Client: The target is a bacterial ParE-like toxin domain protein from a type II toxin-antitoxin system: MKVYETQKFRRLREKLKSNTEKDALKNAIVEVVKNPLAYKKLKGEFKDMRRYKYTIDGQERRLIFKIEGDILYLVSFGPREGIYK

The starting antibody Fv, numbered sequentially along each chain, is: VH: DVQLQESGPSLVKPSQTLSLTCSVTGDSISRGSWSWIRKFPGNRLEYMGYVGYKGRTFYNPSLKSRISITRDTSKNQYYLDLNSVTTEDTATYYCANGGLEYWGQGTLVTVSA VL: DIVLTQSPATLSVTPGNSVSLSCRASQSVILFLHWYQQKSHESPRLLIKFATMSLSGIPSRFSGSGSGTDFTLSINSVETEDFGMYFCQQSLRPADTFGGGTKLEIK

Here is the predicted structure of the unmutated complex.
């Protein structure tokens, strides 16, 4: 399976400063890549996207990705609020 | 047990089109992306592109005006066409699945007058 | 384009010793860095995917580490069948790119 990042994902990733945030994101990506179809599609206008939840010091984060054939796109990540903008 | 096998000419003249076939067994090519890679003399590898889901393609920008990758799901084959070749296109050509885990044996194509 | 720089270009080693091969990316590839072995007259063989994940059937003496821009393939106690070329490859940003390779040879 090929994995690509979107421009939005790259922009958000390049803004990360905390090693804790970077490590948590890396671990989330690893878990998604192991079995990406295990994560259900979202509903509504984002129905082609999937989410993986992770936490940093008790605070929820989400990794948003899309699967198209055998290609996985890393779309967005971060706190629940505003993640879909 | 996915197996890939390249076939096609070993010698192509400059300005002609290099055309190769990859035959796939052990999986359906409709269910994935399928790549072409080449290795130049001197051990430099270049990812050329893929054909994948719904026949969508990606081509390396360095080759975009010259390359075409197509497929025939009824034959379980996919194809490389590289137009207007020069001696710089002399390389060993490999087909591989999208994850580059399964590779064909490779076929040397020499571009020479 | 993401450039992958492998070092050293050639690594001479006596069987039984351990070695480390370096791959450095011009920009972060996160963990989308993969390692291949290619022996003479053979196709590339995927050893490690996603920086650290060994494929089934790969000897345990091979391991990968690193993330971001700096990656290492380690071979603990090199065996005679390990000699050949080693390539890194990134798959985060299309087009995928390969490093220039490290030749592992007998000392």
């Amino acid at each position: 399976m090929k994995v690509y990042e979107t421009q939005k994902f790259r922009r958000l990733r390049e803004k990360l400063k905390s090693n804790t945030e970077k490590d948590a994101l890396k671990n989330a990506i690893v878990e998604v890549v192991k079995n990406p179809l295990a994560y259900k599609k979202l509903k509504g206008e984002f129905k082609d996207m999937r989410r993986y939840k992770y936490t940093i010091d008790g605070q929820e984060r989400r990794l948003i990705f899309k699967i198209e054939g055998d290609i996985l796109y890393l779309v967005s990540f971060g706190p629940r609020e505003g993640i879909y903008k | 047990d996915v197996q890939l096998q390249e076939s096609g000419p070993s010698l192509v003249k400059p300005s002609q089109t290099l055309s190769l076939t990859c035959s796939v067994t052990g999986d359906s090519i409709s269910r994935g992306s399928w790549s072409w890679i080449r290795k130049f003399p001197g051990n430099r590898l270049e990812y050329m592109g893929y054909v994948g889901y719904k026949g969508r393609t990606f081509y390396n920008p360095s080759l975009k005006s010259r390359i075409s990758i197509t497929r025939d799901t009824s034959k379980n084959q996919y194809y490389l066409d590289l137009n207007s070749v020069t001696t710089e296109d002399t390389a060993t050509y490999y087909c591989a699945n999208g994850g580059l885990e399964y590779w064909g044996q490779g076929t040397l194509v020499t571009v020479s007058a | 384009d993401i450039v992958l720089t492998q070092s050293p270009a050639t690594l001479s080693v006596t069987p039984g010793n351990s070695v480390s091969l370096s791959c450095r990316a011009s920009q972060s590839v996160i963990l989308f860095l993969h390692w291949y072995q290619q022996k003479s007259h053979e196709s590339p063989r995927l050893l490690i995917k996603f920086a650290t994940m060994s494929l089934s059937g790969i000897p345990s003496r091979f391991s990968g580490s690193g993330s971001g821009t700096d990656f290492t393939l380690s071979i603990n106690s090199v065996e005679t069948e390990d000699f050949g070329m080693y390539f890194c490859q990134q798959s985060l940003r299309p087009a995928d790119t390969f490093g220039g390779g490290t030749k592992l040879e007998i000392k």

Consultant: Every structure and binding outcome here is computed, not measured.

Client: In the light chain's CDR-L3, L:L92 packs against the target's E5. Is the L:L92N variant predicted to bind more strongly than its parent, the starting design?

Consultant: No, about equally. Asparagine keeps the packing and adds a hydrogen bond to E5, perhaps only replacing one that water would supply.

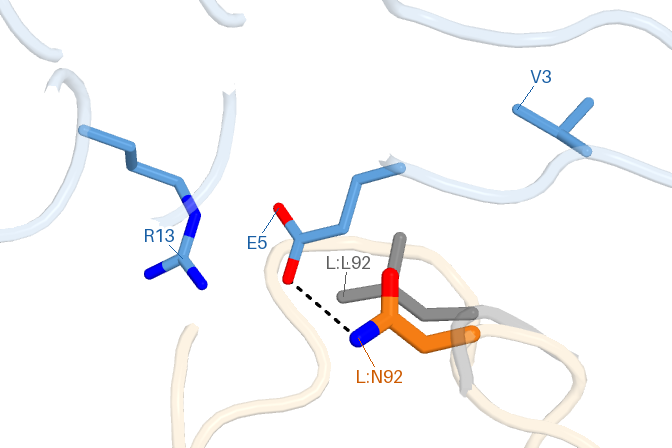
L:L92N near V3, E5 and R13, with the old side chain gray, the new one orange and target residues (always unprefixed) blue. These views use one predicted model apiece and draw its polar contacts as dashes; a bond that most other predictions lack is treated as absent in the text.

Client: What is L:L92E, at that same contact, likely to do to binding?

Consultant: It is predicted to diminish it greatly. The complex has no reliable modelled arrangement, so there are no contacts to read. Repulsion from E5 is a plausible cause.

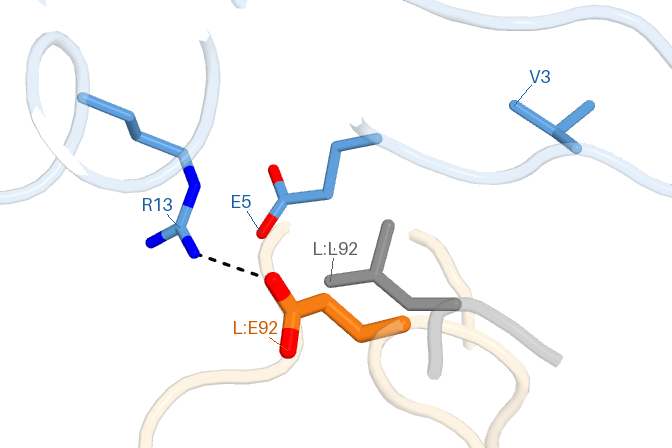
L:L92E near V3, E5 and R13.

Client: True or false: with L:L92M, predicted binding falls below the parent's.

Consultant: False; it is about as good. Methionine packs on E5 and also reaches R13. Being uncharged and similar in size, it probably stands in easily for leucine.

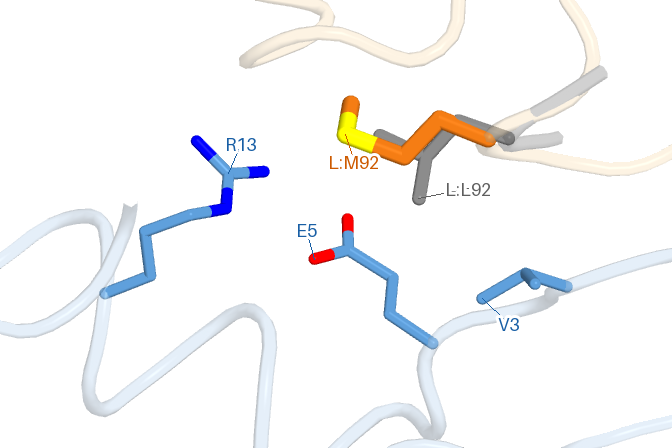
L:L92M near V3, E5 and R13.

Client: H:G99, in the heavy chain's CDR-H3, grazes M1, while L:L31 in CDR-L1 rests on the target's helix at K26 and V30. Is H:G99A/L:L31I likely to harm binding?

Consultant: No, it is predicted to be very beneficial, and this becomes the parent. H:A99 still only brushes M1, but L:I31 adds I29, L:I30 gains K26 and L:M53 gains K34. A snugger fit along the helix may explain the gain, though neither change is tested alone.

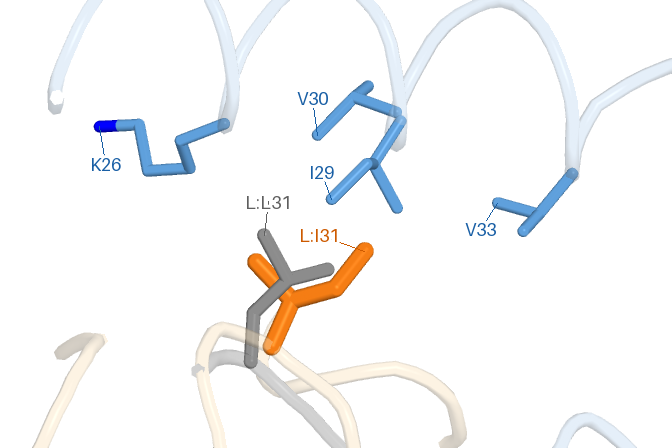
L:L31I near K26, I29, V30 and V33.

Client: L:L92 now packs on E5 and shares a backbone hydrogen bond with it. Is L:L92Y a stronger predicted binder?

Consultant: No, far weaker. Tyrosine packs on E5 and hydrogen-bonds to E5 and R13, but the backbone-to-backbone bond disappears and L:F32 loses L74. The bulky ring probably unsettles its surroundings.

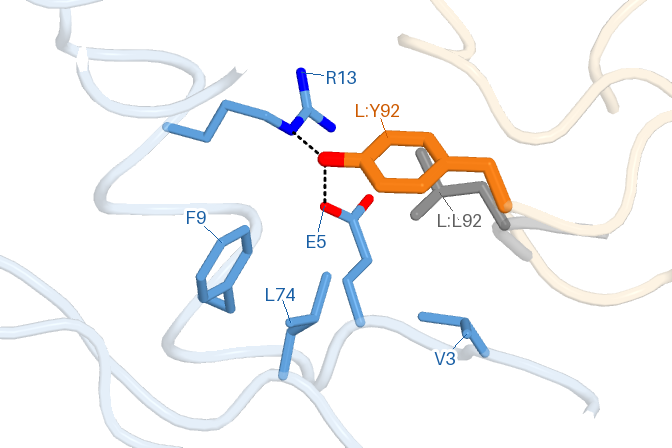
L:L92Y near V3, E5, F9, R13 and L74.

Client: H:G32 in CDR-H1 hardly reaches D70, on a target loop. What should H:G32K do to binding?

Consultant: It is expected to enhance it, so it is carried forward. Lysine packs on D70, and H:S33 gains I71. Added packing and a positive charge near this acidic loop may both help, though no salt bridge appears.

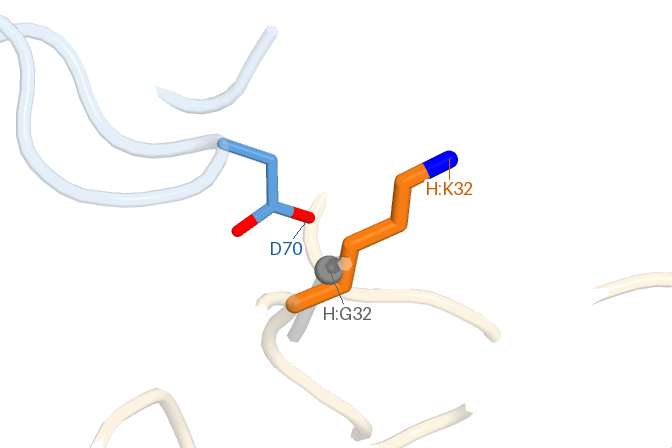
H:G32K beside D70.

Client: H:R31 skims G69 and D70, and L:D96 in CDR-L3 forms a salt bridge with K2. True or false: H:R31H/L:D96P is expected to bind less well than the parent.

Consultant: True. Histidine stays as peripheral as arginine, while proline makes no lasting contact and L:P94 loses Y4. The missing salt bridge is the likelier cause, though the changes come together.

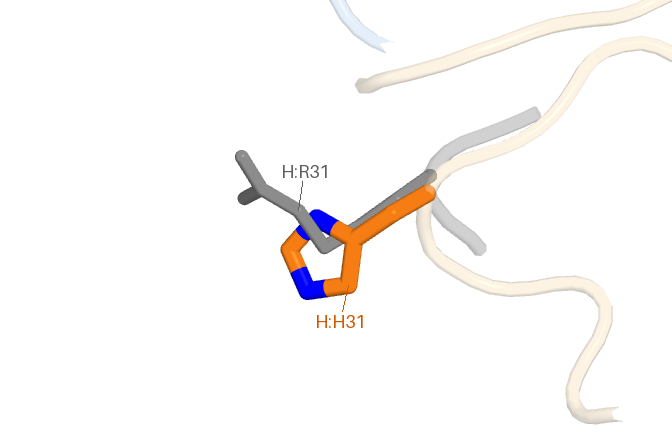
H:R31H, with no target residue near enough to draw.

Client: Is H:R31S, at that glancing contact, likely to be harmful?

Consultant: No, likely neutral. Serine also just skims G69 and D70, and H:S33 loses I71 at no evident cost. This tolerance adds to the suspicion on L:D96P.

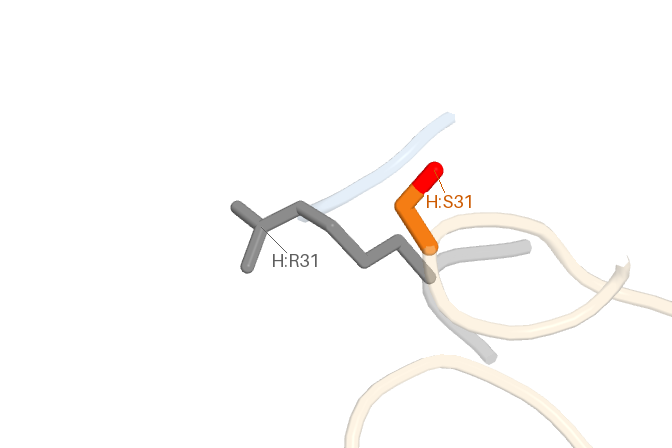
H:R31S, with no target residue close enough to show.

Client: H:S33 hydrogen-bonds to D70 through both backbone and side chain, and packs on I71. Is H:S33A predicted to bind more strongly?

Consultant: No, equivalently. Alanine keeps the backbone bond and the I71 contact, so the hydroxyl seems dispensable.

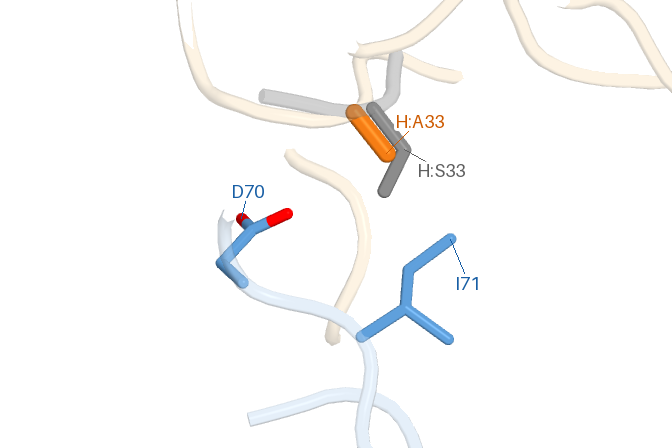
H:S33A near D70 and I71.

Client: L:S28 in CDR-L1 brushes R13, and L:F50 in CDR-L2 lies against V3 and V33. What is L:S28L/L:F50L likely to do?

Consultant: Diminish predicted binding. L:L28 packs on R13 and L:R93 gains E5, but L:L50 leaves V3 and only grazes V33. L:I31 also loses K26 and I29, and L:M53 loses K34. Removing the ring may loosen this hydrophobic patch, although its effect is not isolated.

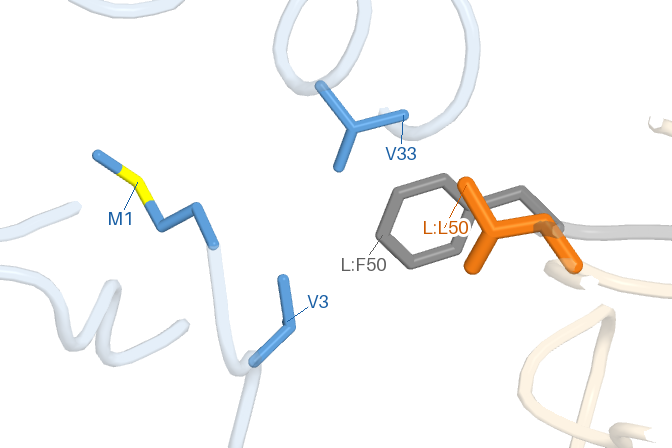
L:F50L near M1, V3 and V33.

Client: L:M53 in CDR-L2 packs on K34. True or false: L:M53I lowers predicted binding.

Consultant: True. Isoleucine has no steady hold on the target. The shorter, branched side chain probably cannot reach K34 as flexible methionine does.

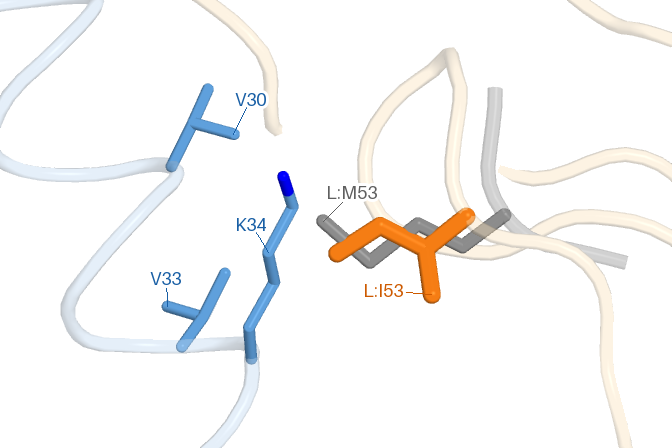
L:M53I near V30, V33 and K34.

Client: Back at L:L92, which packs on E5, is L:L92I likely to hurt binding?

Consultant: No, it is predicted to be beneficial, and it joins the parent. Isoleucine packs on E5 and makes the backbone-to-backbone bond, while L:R93 gains packing on E5. Branching near the backbone may favor an extended shape that pairs with the target's strand.

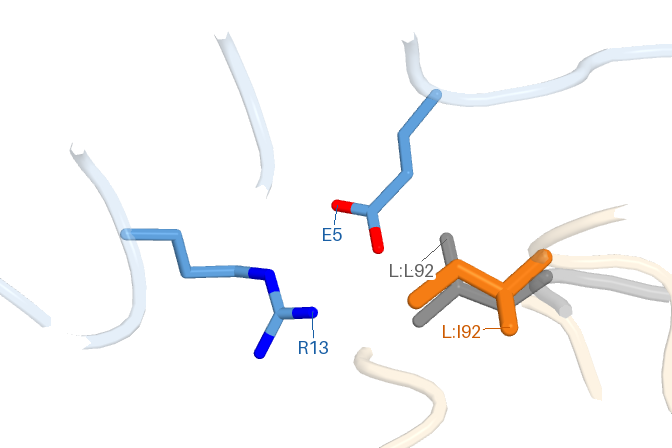
L:L92I near E5 and R13.

Client: H:Y50 in CDR-H2 rests on I71. Does H:Y50D make a stronger predicted binder?

Consultant: No, an equivalent one. Aspartate only grazes K2 and Y4, but H:Y47 gains a hydrogen bond to K2, which may offset the lost packing.

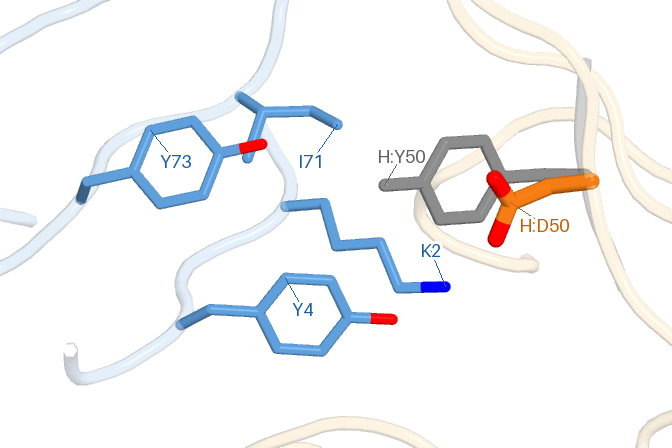
H:Y50D near K2, Y4, I71 and Y73.

Client: L:I31 covers K26, I29 and V30. What is the likely effect of L:I31T?

Consultant: It is predicted to weaken binding. Threonine keeps only K26. It is branched like isoleucine, but apparently too small and polar for I29 and V30.

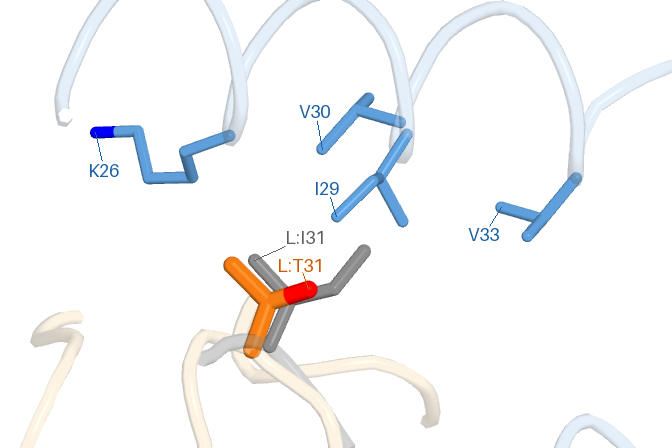
L:I31T near K26, I29, V30 and V33.

Client: L:I92 holds E5 by packing and a backbone bond. True or false: with L:I92K, predicted binding no longer matches the parent's.

Consultant: True, it falls far short. Lysine keeps both contacts and adds a salt bridge to E5, but sits near the positive R10 and R13. L:R93 loses its packing and salt bridge with E5, and L:I30 loses K26. Lysine probably competes with its neighbor in an already positive region.

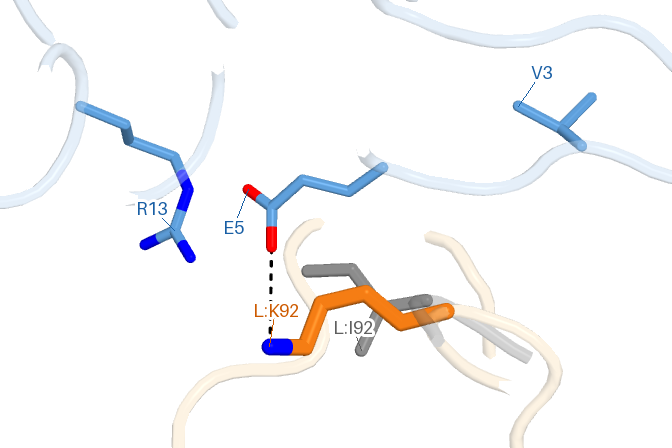
L:I92K near V3, E5 and R13.

Client: L:I30 packs on R13, K26 and I29. L:R93 packs on E5 and R10 and bridges to E5, despite the like charges of R10 and R13. Is L:I30V/L:R93E likely to be harmful?

Consultant: Yes, likely harmful. Valine retains only R13. Glutamate forms a salt bridge with R10 but lies near the negative E5, and L:Q27 loses its hydrogen bond to R10. Reduced packing, the reversed charge or both could be responsible.

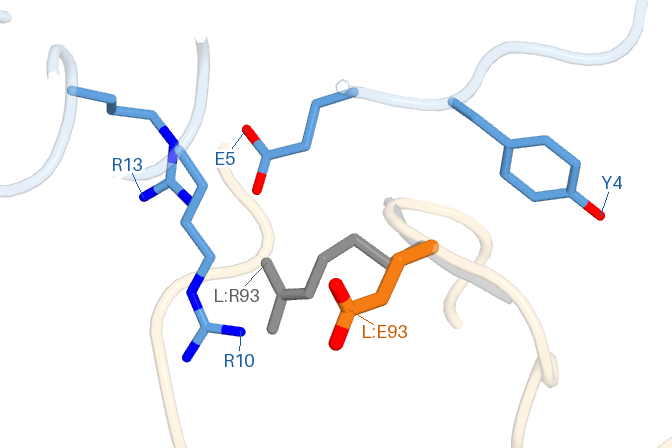
L:R93E near Y4, E5, R10 and R13.

Client: With L:M53 on K34 and L:I92 on E5, is L:M53E/L:I92A predicted to bind more strongly?

Consultant: No, much more weakly. Glutamate finds no stable contact, even with the oppositely charged K34. Alanine keeps the backbone bond without packing on E5, and L:I30 loses K26. Lost packing at either site could contribute.

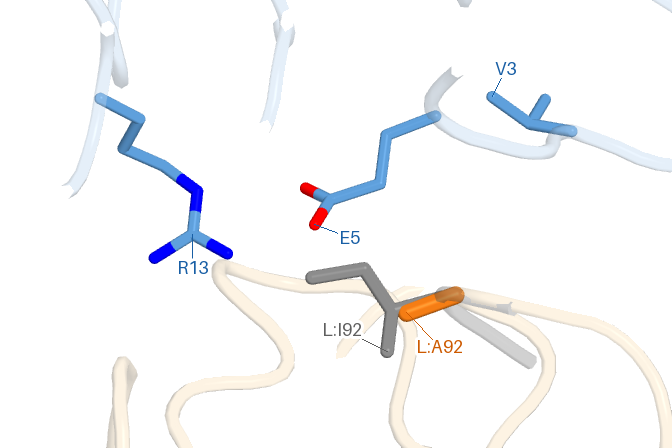
L:I92A near V3, E5 and R13.

Client: H:S33 contacts D70 and I71, and L:F32 in CDR-L1 packs on V3, I29 and L74. What is H:S33T/L:F32V likely to do to binding?

Consultant: Little, according to the prediction. Threonine preserves serine's contacts, while valine keeps only V3. Meanwhile H:A99 packs on M1 and L:M53 gains V30 and V33, possibly compensating for the ring.

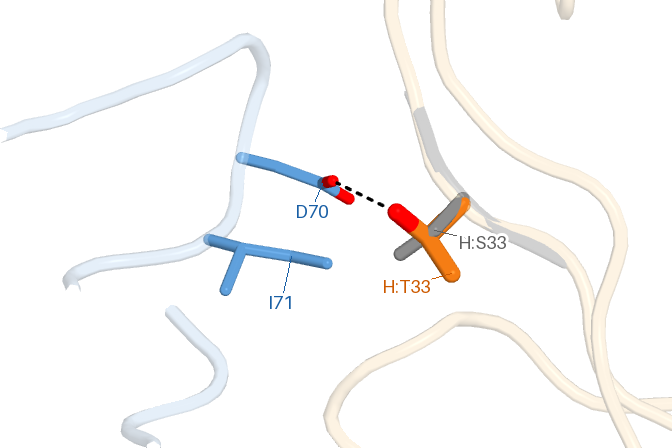
H:S33T near D70 and I71.

Client: Which design is best overall, and what does this target want?

Consultant: The one carrying H:G32K/H:G99A/L:L31I/L:L92I, which has a confidently modelled interface and is predicted to bind far better than the start: VH: DVQLQESGPSLVKPSQTLSLTCSVTGDSISRKSWSWIRKFPGNRLEYMGYVGYKGRTFYNPSLKSRISITRDTSKNQYYLDLNSVTTEDTATYYCANGALEYWGQGTLVTVSA VL: DIVLTQSPATLSVTPGNSVSLSCRASQSVIIFLHWYQQKSHESPRLLIKFATMSLSGIPSRFSGSGSGTDFTLSINSVETEDFGMYFCQQSIRPADTFGGGTKLEIK

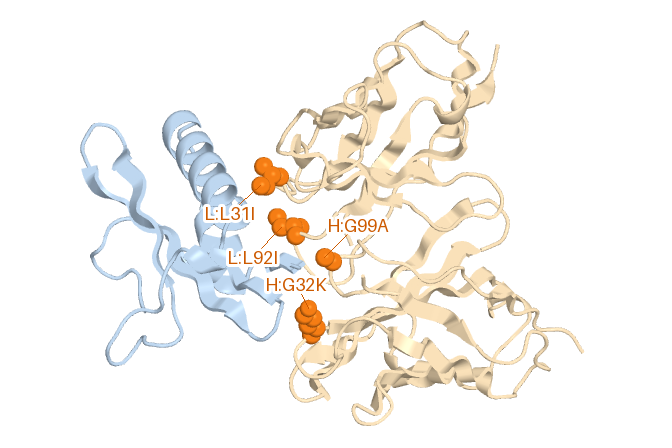
The whole final complex, with the target pale blue, the binder pale orange and side chains that differ from the start as orange spheres.

Consultant: The predictions favor hydrophobic coverage of the target's K26 to K34 helix and neighboring V3: isoleucine at L:31, long, flexible methionine at L:53 and, judging from paired changes, isoleucine at L:30 and phenylalanine at L:50.

Against E5, they favor an uncharged, medium-sized side chain at L:92, with isoleucine the best tried. Paired changes also support keeping L:R93 for E5 and L:D96 for K2. At the D70 loop, lysine is preferred to glycine at H:32, and small residues at H:33 preserve the backbone bond. H:31, H:50 and apparently L:32 allow some freedom.

The things to avoid are a charge or bulky ring at L:92, shorter or polar side chains at L:31 and L:53, and a new hydrogen bond or salt bridge that costs the surrounding packing.